# A minibinder against a cytochrome b5 heme-binding domain protein

The target was a cytochrome b5 heme-binding domain-containing protein from Pichiaceae, or possibly one domain of it: MYIAIKGTVFDVSHNQAAYGVGKGYHVFVGKDASRALGKSSLKPEDTSPDISWDYSTLTEKQLKVLDDWFTFFSNRYNIVGHVSDLPIKKKT

The starting design was a 64-residue minibinder: SPALARIAEYLIESLAEQFGVSESEVRRLWRRVRRRNGDSDDYSEEMFAELVDAVKALVRRRRQ

Folding the sequences together gives this model.
């Protein structure tokens, strides 16, 4: 089980209680959850893989929350990769 | 930690808004989650996930 935050990929496989099938945060598994974590949101419009990575519209308070999550994950889980080299982001 | 306390506060507000329940109800569920986990101020995402599940269960019970 992997979750990405701000493009950094964390191995959360050891935390079945939070991220296992049927658990409250399972919705974040397999995607970059930056938007949802910054907003503290579980809404489909914030967790959909098409948009879940896009934290560009977060307020300053929401960005602080996202940074808190990033720091917490960095202290708790192994980093297994980065998504920063993915070419799928297009600016119009 | 102050970071996890901020996360808990925003989660309580967001769950209340998303699921249409009062913040006081979500805080009551959060107090139960804290008691089950030893009443430590050292929160975890396991506890946050428990809260999410507790709120969902509350909403399901009210629709019966």
């Amino acid at each position: 089980m992997y979750i990405a935050i701000k493009g950094t990929v964390f191995d959360v496989s050891h935390n079945q209680a939070a991220y296992g099938v049927g658990k409250g945060y399972h919705v974040f598994v397999g995607k970059d959850a930056s938007r949802a974590l910054g907003k503290s949101s579980l809404k489909p419009e914030d967790t959909s893989p098409d948009i879940s990575w896009d934290y560009s519209t977060l307020t300053e308070k929401q960005l602080k929350v996202l940074d808190d999550w990033f720091t917490f994950f960095s202290n708790r889980y192994n980093i297994v990769g980065h998504v920063s080299d993915l070419p799928i982001k297009k600016k119009t | 930690s102050p970071a996890l306390a901020r996360i808990a506060e925003y989660l309580i507000e967001s769950l209340a808004e998303q699921f249409g329940v009062s913040e006081s109800e979500v805080r009551r569920l959060w107090r139960r989650v804290r008691r089950r986990n030893g009443d430590s101020d050292d929160y975890s995402e396991e506890m946050f996930a428990e809260l999410v599940d507790a709120v969902k269960a509350l909403v399901r019970r009210r629709r019966q």

The site on the target combined helices and loops. It held an aromatic cluster (Tyr19, Tyr25, Trp69, Phe72 and Tyr77) beside Arg76, a helical face bearing Lys61, Val65 and Asp68, and loops around Gly24 and Ser40. The binder approached with its N-terminus, helix 1 and helix 3.

All structures and binding effects described here were predicted by computation, and none was measured. Each trial introduced mutations into the best design so far, called the baseline.

## The target's loops and polar rim

Trial 1 made Asp53→Glu in binder helix 3, and computed binding stayed about level. The aspartate had rested against target Lys23 and hydrogen-bonded to the backbone of Gly24. Glutamate, one methylene longer, touched both residues but lost the hydrogen bond, which suggested that this bond was replaceable. The starting design remained the baseline.

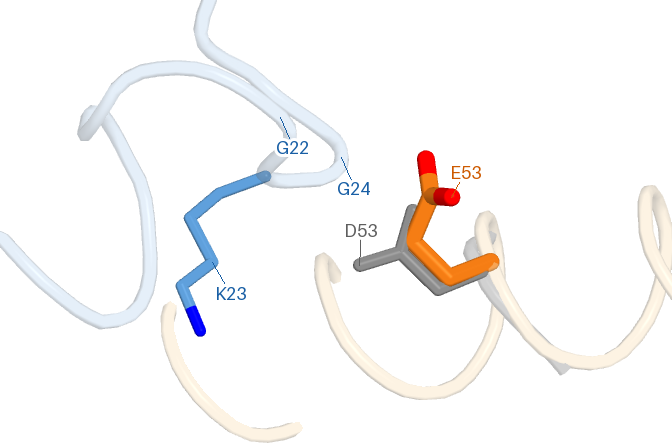
Asp53→Glu beside target Gly22, Lys23 and Gly24, with the old side chain in gray, the new one in orange and target residues in blue. Dashes in these pictures mark polar contacts in a single prediction; the text goes by what most predictions agree on, which may be fewer bonds.

Trial 2 combined Gln18→Trp/Glu46→Thr, with a roughly neutral predicted effect. In helix 1, tryptophan gave up glutamine's hydrogen bond to the backbone of target Leu42, stayed against Leu42 and Lys43, and reached Pro44. In helix 3, threonine preserved a hydrogen bond to target Asn15 and contact with Ala17, but could not replace the salt bridge to Arg76. The lost interactions may have been minor, or the larger ring may have compensated for them. Neither mutation was kept.

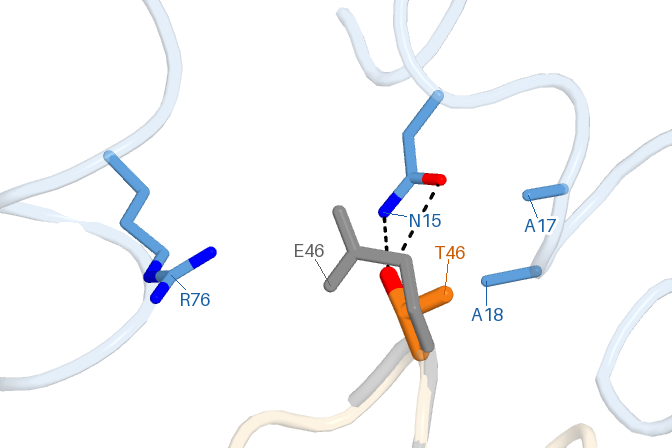
Glu46→Thr with target Asn15, Ala17, Ala18 and Arg76.

## The helical face and the flanking loops

In trial 3, Arg6→Met/Ile7→Lys left the design about as likely to bind, by the model. Binder Arg6, in helix 1, had formed a salt bridge with target Asp68 while lying near the like charge of Lys64, whereas methionine made no lasting contact. The new lysine took over the pairing with Asp68 and, like the isoleucine before it, lay against target Trp69. Binder Ala3 lost its contact with Asp68. Moving the positive charge along by one residue appeared to be an even trade, and the baseline stood.

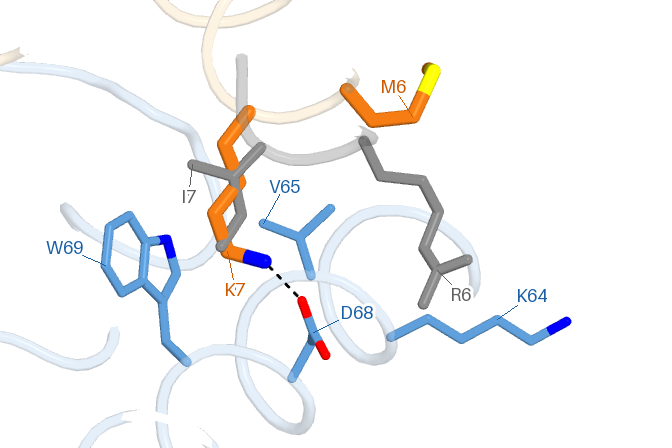
Arg6→Met/Ile7→Lys opposite target Lys64, Val65, Asp68 and Trp69.

Trial 4, Tyr10→Glu in helix 1, was expected to enhance affinity and became the new baseline. The tyrosine had leaned on target Val65, while the glutamate formed a salt bridge with Lys61. An acid suits a neighboring lysine, but the mutation also replaced a bulky ring with a flexible, well-hydrated side chain, so the gain could not simply be assigned to the charge pair.

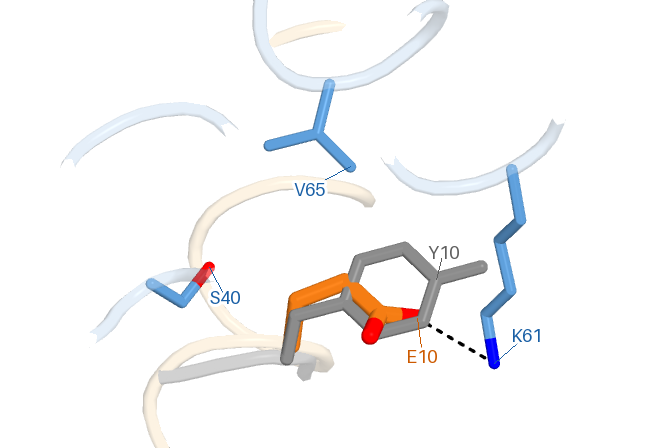
Tyr10→Glu near target Ser40, Lys61 and Val65.

With Ala49→Arg in trial 5, computed binding fell steeply. The alanine's methyl group, on helix 3, had nestled against target Ala18, Gly24 and Tyr25, and the arginine variant could not be placed reliably on the target. Alanine and glycine let a partner helix approach closely, probably leaving no room for a long, charged side chain. The binder kept Ala49.

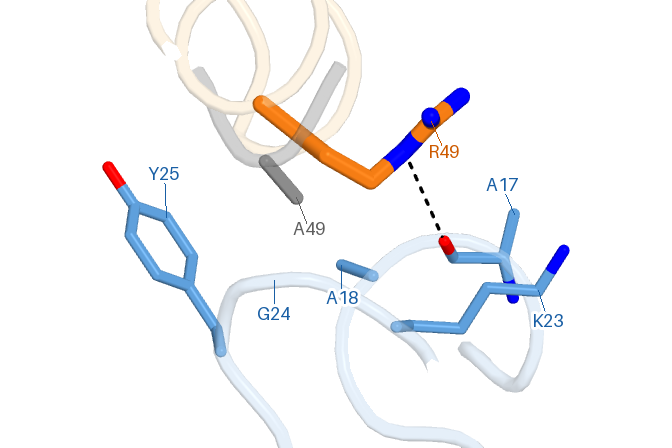
Ala49→Arg with target Ala17, Ala18, Lys23, Gly24 and Tyr25.

Trial 6 shortened an acid in helix 1, Glu17→Asp, and was expected to leave affinity essentially unchanged. Both side chains formed a salt bridge with target Lys43, whose flexibility presumably absorbed the difference in reach. The mutation was not carried forward.

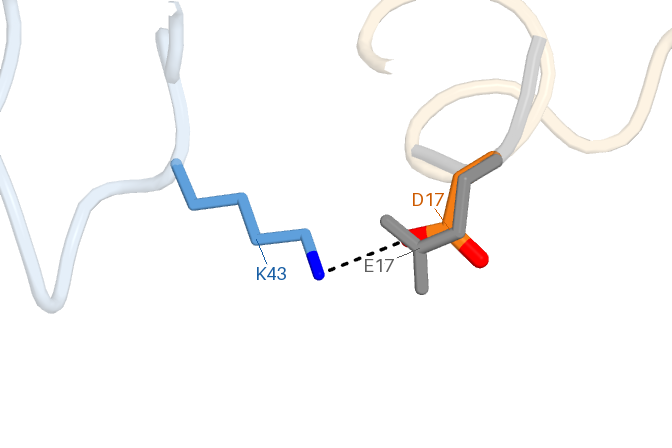
Glu17→Asp beside target Lys43.

Trial 7 reversed a charge with Glu10→Arg, and the predicted effect was negligible. Arginine lost the salt bridge to target Lys61, placed a like charge near it and made contact with Val65. Since opposite charges fared alike, the gain in trial 4 may have owed more to replacing tyrosine with a flexible polar residue than to the salt bridge. Glu10 stayed in the baseline.

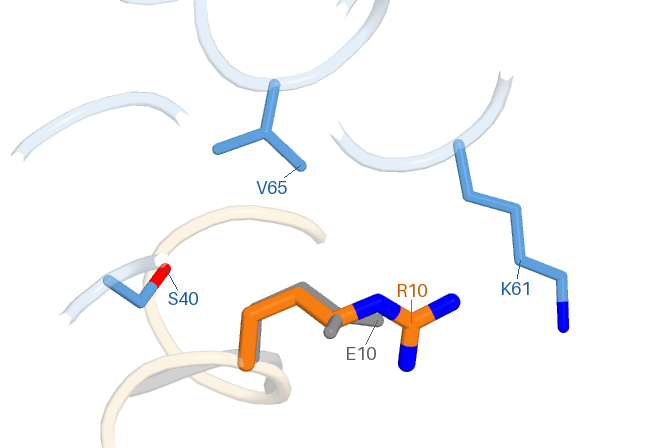
Glu10→Arg near target Ser40, Lys61 and Val65.

## The aromatic cluster and the binder's periphery

Trial 8 introduced Glu45→Lys in helix 3, which made the design far less likely to bind, by the model. The glutamate had sat among target Tyr19, Tyr25, Trp69, Phe72 and Tyr77, with hydrogen bonds to Tyr19 and Tyr77 and a salt bridge to Arg76. No dependable complex emerged for the variant, and it was discarded. A charged lysine cannot accept hydrogen bonds and would repel the arginine, a plausible reason for the loss.

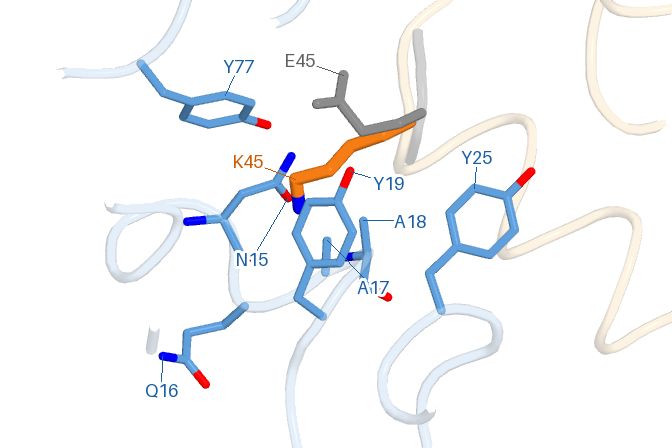
Glu45→Lys, laid onto the earlier design's pose, near target Asn15, Tyr19, Tyr25 and Tyr77.

Trial 9 made Leu4→Phe/Glu45→Lys, and the predicted effect was strongly negative. Binder Leu4, in the N-terminal loop, had touched target Phe72, but the variant's placement was too uncertain to assign new contacts. The lysine alone had been enough for such a result, so all that could be said of the phenylalanine was that it offered no rescue. Both were dropped.

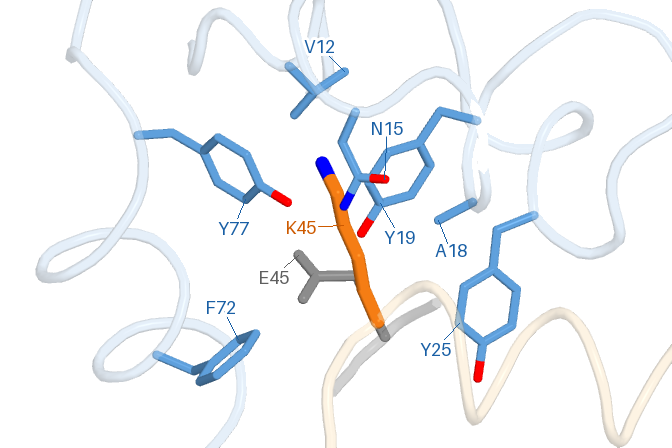
Glu45→Lys in the double mutant, laid onto the earlier design's pose, near target Tyr19, Tyr25, Phe72 and Tyr77.

Glu25→Asp, in trial 10, hardly moved computed binding. This position lay in binder helix 2, where neither acid engaged the target persistently, so there was no interface contact to gain or lose. The baseline was unchanged.

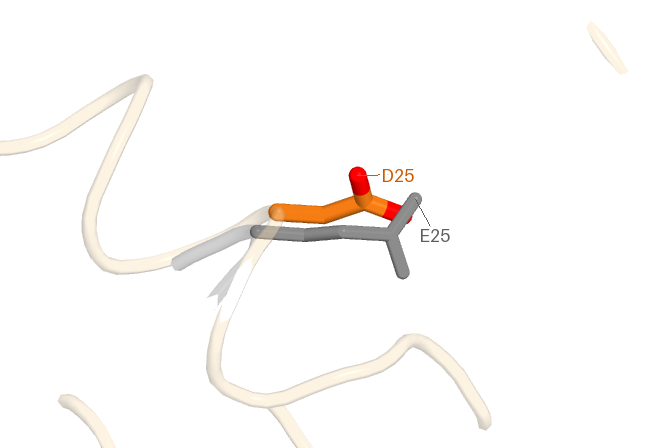
Glu25→Asp in the binder, with no target residue close enough to be drawn.

Trial 11 tested Glu45→Asn, which was expected to reduce affinity. The neutral amide retained the hydrogen bonds to target Tyr19 and Tyr77 and contact with Phe72, but lost Tyr25, Trp69 and the salt bridge to Arg76. Binder Asp42 paired with that arginine instead, evidently without making up the difference. The penalty was milder than for lysine, suggesting that hydrogen bonding met part of this position's needs and that charge and fit supplied the rest. The glutamate was retained.

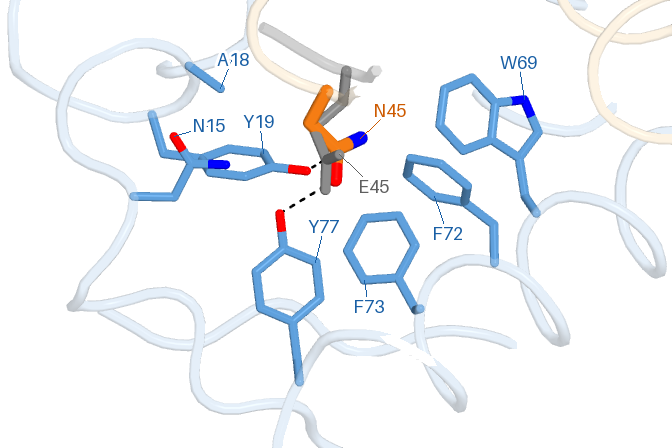
Glu45→Asn among target Tyr19, Trp69, Phe72, Phe73 and Tyr77.

After Leu4→Ser in trial 12, computed binding was much as before. Serine still touched target Phe72, although binder Glu45 lost contact with target Tyr25. A large hydrophobic side chain therefore seemed unnecessary at this loop position, but the serine offered no clear advantage and was not adopted.

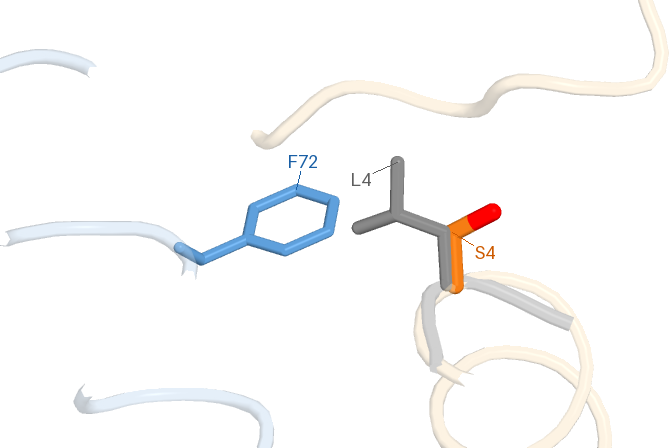
Leu4→Ser beside target Phe72.

## The surface around target Val65 and Trp69

Trial 13 paired Ile7→Tyr/Ser44→Thr; the predicted effect was positive, and both entered the baseline. The isoleucine had touched target Asp68 and Trp69. Tyrosine reached across Tyr25, Leu37, Ser40, Val65 and Trp69 of the target and hydrogen-bonded to Tyr25, a good match for a ring with a polar tip. In the loop before helix 3, threonine met target Arg76, where serine had had no stable partner.

Nearby contacts also shifted. Binder Leu4 gained target Asp68 and Trp69, and binder Val52 gained target Tyr25. Binder Ala3 and Ser14 no longer rested against target Asp68 and Ser40, respectively, and binder Gln18 lost its backbone hydrogen bond to target Leu42. The tyrosine made the more conspicuous change, but this trial could not divide the credit.

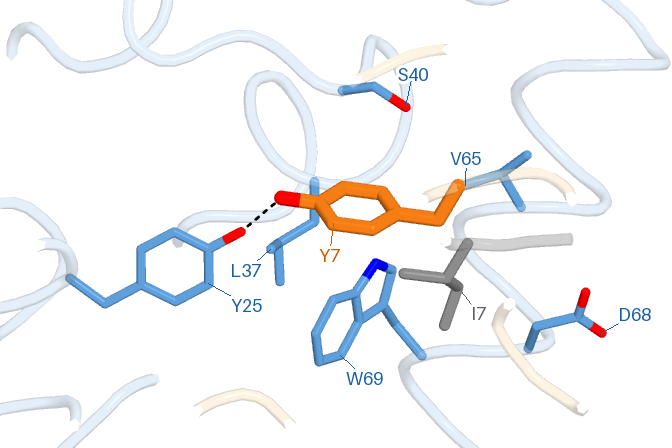
Ile7→Tyr among target Tyr25, Leu37, Ser40, Val65, Asp68 and Trp69.

In trial 14, Arg6→Tyr raised computed binding and was carried forward. Arginine had offered a salt bridge to target Asp68 at the price of lying against the positively charged Lys64. Tyrosine settled instead on target Lys61 and Val65. Binder Ala3 replaced Leu4 against target Asp68, and binder Gln18 recovered its hydrogen bond to target Leu42. A neutral ring can cover valine and the hydrocarbon stem of lysine without repulsion, which probably outweighed the lost charge pair. Removing the charge may not have been enough by itself, since methionine had brought no gain in trial 3, albeit alongside another mutation.

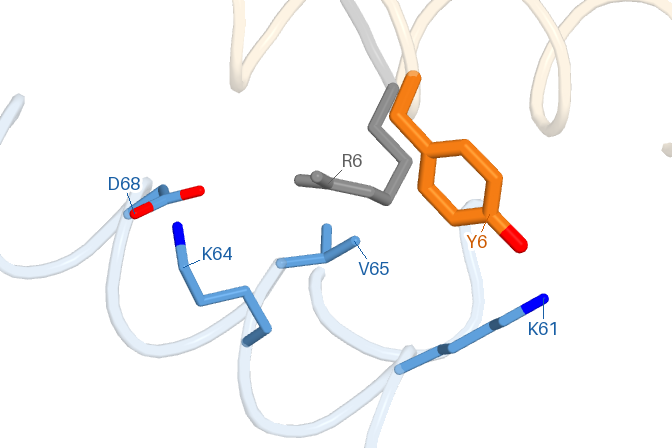
Arg6→Tyr opposite target Lys61, Lys64, Val65 and Asp68.

Trial 15, Ala3→Lys/Thr44→Gln, was expected to reduce affinity greatly. Lysine touched target Asp68, as alanine had, without forming a salt bridge. Glutamine left target Arg76 for Trp69 and Phe72. Meanwhile, binder Tyr7 switched its hydrogen bond from target Tyr25 to Asp68 and withdrew from Leu37 and Ser40. That displacement may have caused the decline, although either mutation could have triggered it. Neither was retained.

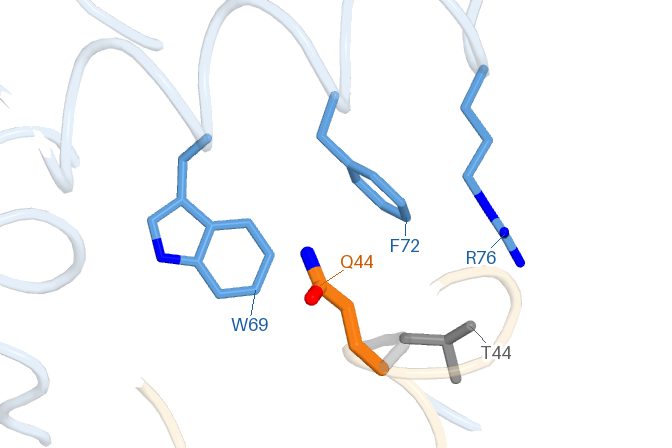
Thr44→Gln with target Trp69, Phe72 and Arg76.

Trial 16 made Tyr7→Met, and computed binding went down sharply. Methionine lay against target Val65, Asp68 and Trp69, but missed Leu37 and Ser40 and made no hydrogen bond to Tyr25. Binder Ala3 and Val52 also lost target Asp68 and Tyr25, respectively. A new hydrogen bond from binder Tyr6 to target Asp68 and a salt bridge from binder Glu10 to target Lys61 did not compensate. This single mutation supported a major role for the tyrosine's reach and hydroxyl group, and the baseline kept it.

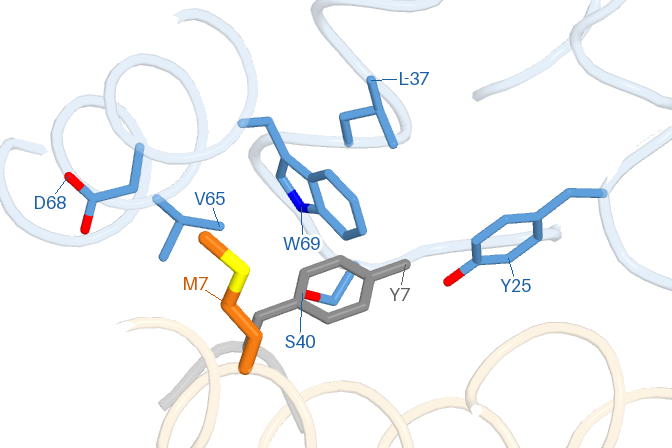
Tyr7→Met among target Tyr25, Leu37, Ser40, Val65, Asp68 and Trp69.

## Helix 3 against the target's tyrosines

For Glu45→Leu, in trial 17, the predicted effect was large and negative. Leucine still touched target Tyr19, Tyr25 and Trp69, but lost Phe72, the hydrogen bonds to Tyr19 and Tyr77, and the salt bridge to Arg76. Binder Ala49 also parted from target Gly24. Despite its aromatic lining, this pocket apparently needed a partner for its hydroxyl groups and positive charge. The leucine was rejected.

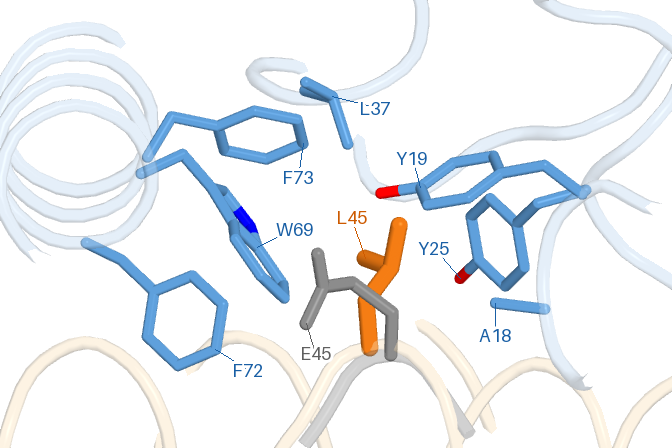
Glu45→Leu among target Tyr19, Tyr25, Trp69, Phe72 and Phe73.

Trial 18 combined Tyr7→Ile/Phe48→Glu, leaving the design much less likely to bind, by the model, and without a trustworthy bound arrangement. The first mutation removed the tyrosine that had hydrogen-bonded to target Tyr25. The second put a carboxylate where a phenyl ring had lain against target Tyr25 and Trp69, probably a costly place to bury a charge. Their separate contributions could not be resolved, and the baseline held.

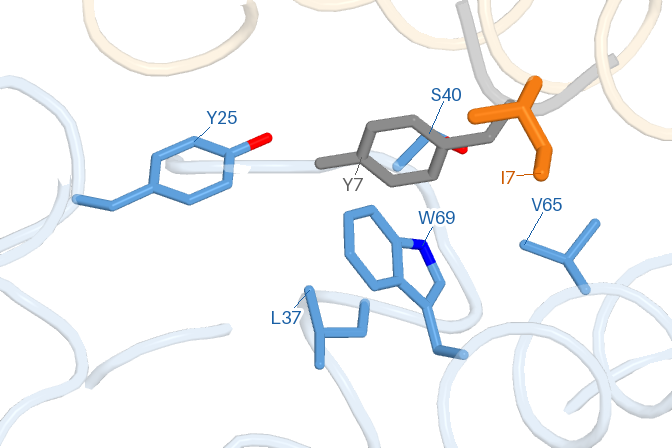
Tyr7→Ile, laid onto the earlier design's pose, with target Tyr25, Leu37, Ser40, Val65 and Trp69.

Trial 19 made Glu45→Asp, which was expected to enhance affinity and was adopted. Aspartate preserved the hydrogen bonds to target Tyr19 and Tyr77, the salt bridge to Arg76, and the close fit against Tyr19, Tyr25, Trp69 and Phe72, though no longer against Tyr77. Binder Leu4 regained target Asp68. These small differences did not clearly explain the gain, but the shorter acid may have made the same polar interactions with less flexibility to lose.

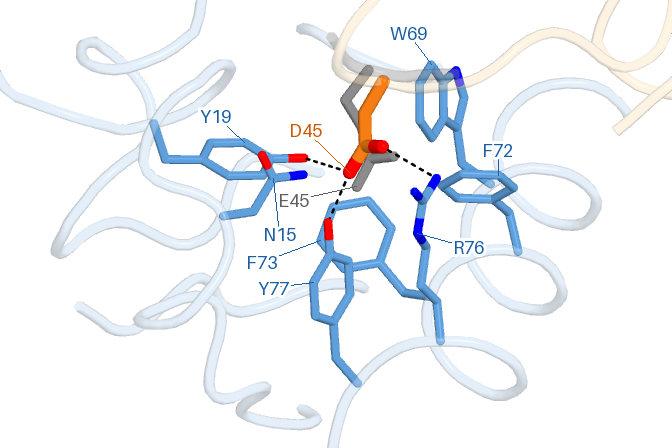
Glu45→Asp among target Asn15, Tyr19, Trp69, Phe72, Arg76 and Tyr77.

## The interface as a whole

The best design was the one from trial 19: SPALAYYAEELIESLAEQFGVSESEVRRLWRRVRRRNGDSDDYTDEMFAELVDAVKALVRRRRQ

It carried Arg6→Tyr/Ile7→Tyr/Tyr10→Glu/Ser44→Thr/Glu45→Asp. By the model, it was far more likely to bind than the starting design, and its interface was predicted with confidence.

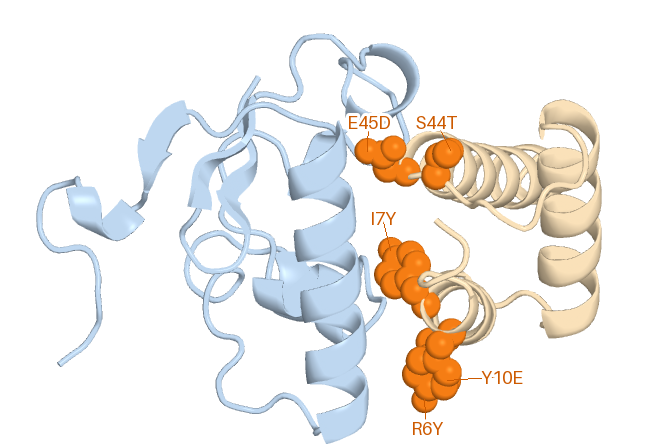
The whole final complex, with the target in pale blue, the binder in pale orange and side chains that differ from the start as orange spheres.

The predictions favored an acid at binder position 45, preferably aspartate, to meet target Tyr19, Tyr77 and Arg76. They also favored tyrosine at position 7, reaching target Tyr25, Leu37 and Ser40, and tyrosine at position 6, covering target Lys61 and Val65. On helix 3, they supported keeping the small Ala49 and, less certainly, the aromatic Phe48. Binder position 10 did better with a flexible charged residue than with tyrosine, apparently regardless of sign, while positions 4, 17, 25 and 53 tolerated the single mutations tried.

The predictions disfavored a positive, hydrophobic or neutral amide side chain at binder position 45, arginine at 49, and methionine in place of Tyr7. They also argued against the pairing of Lys3 with Gln44, which drew that tyrosine away from its partners. Overall, they favored aromatic contact with well-placed polar groups in the target's aromatic cluster over additional salt bridges at its rim.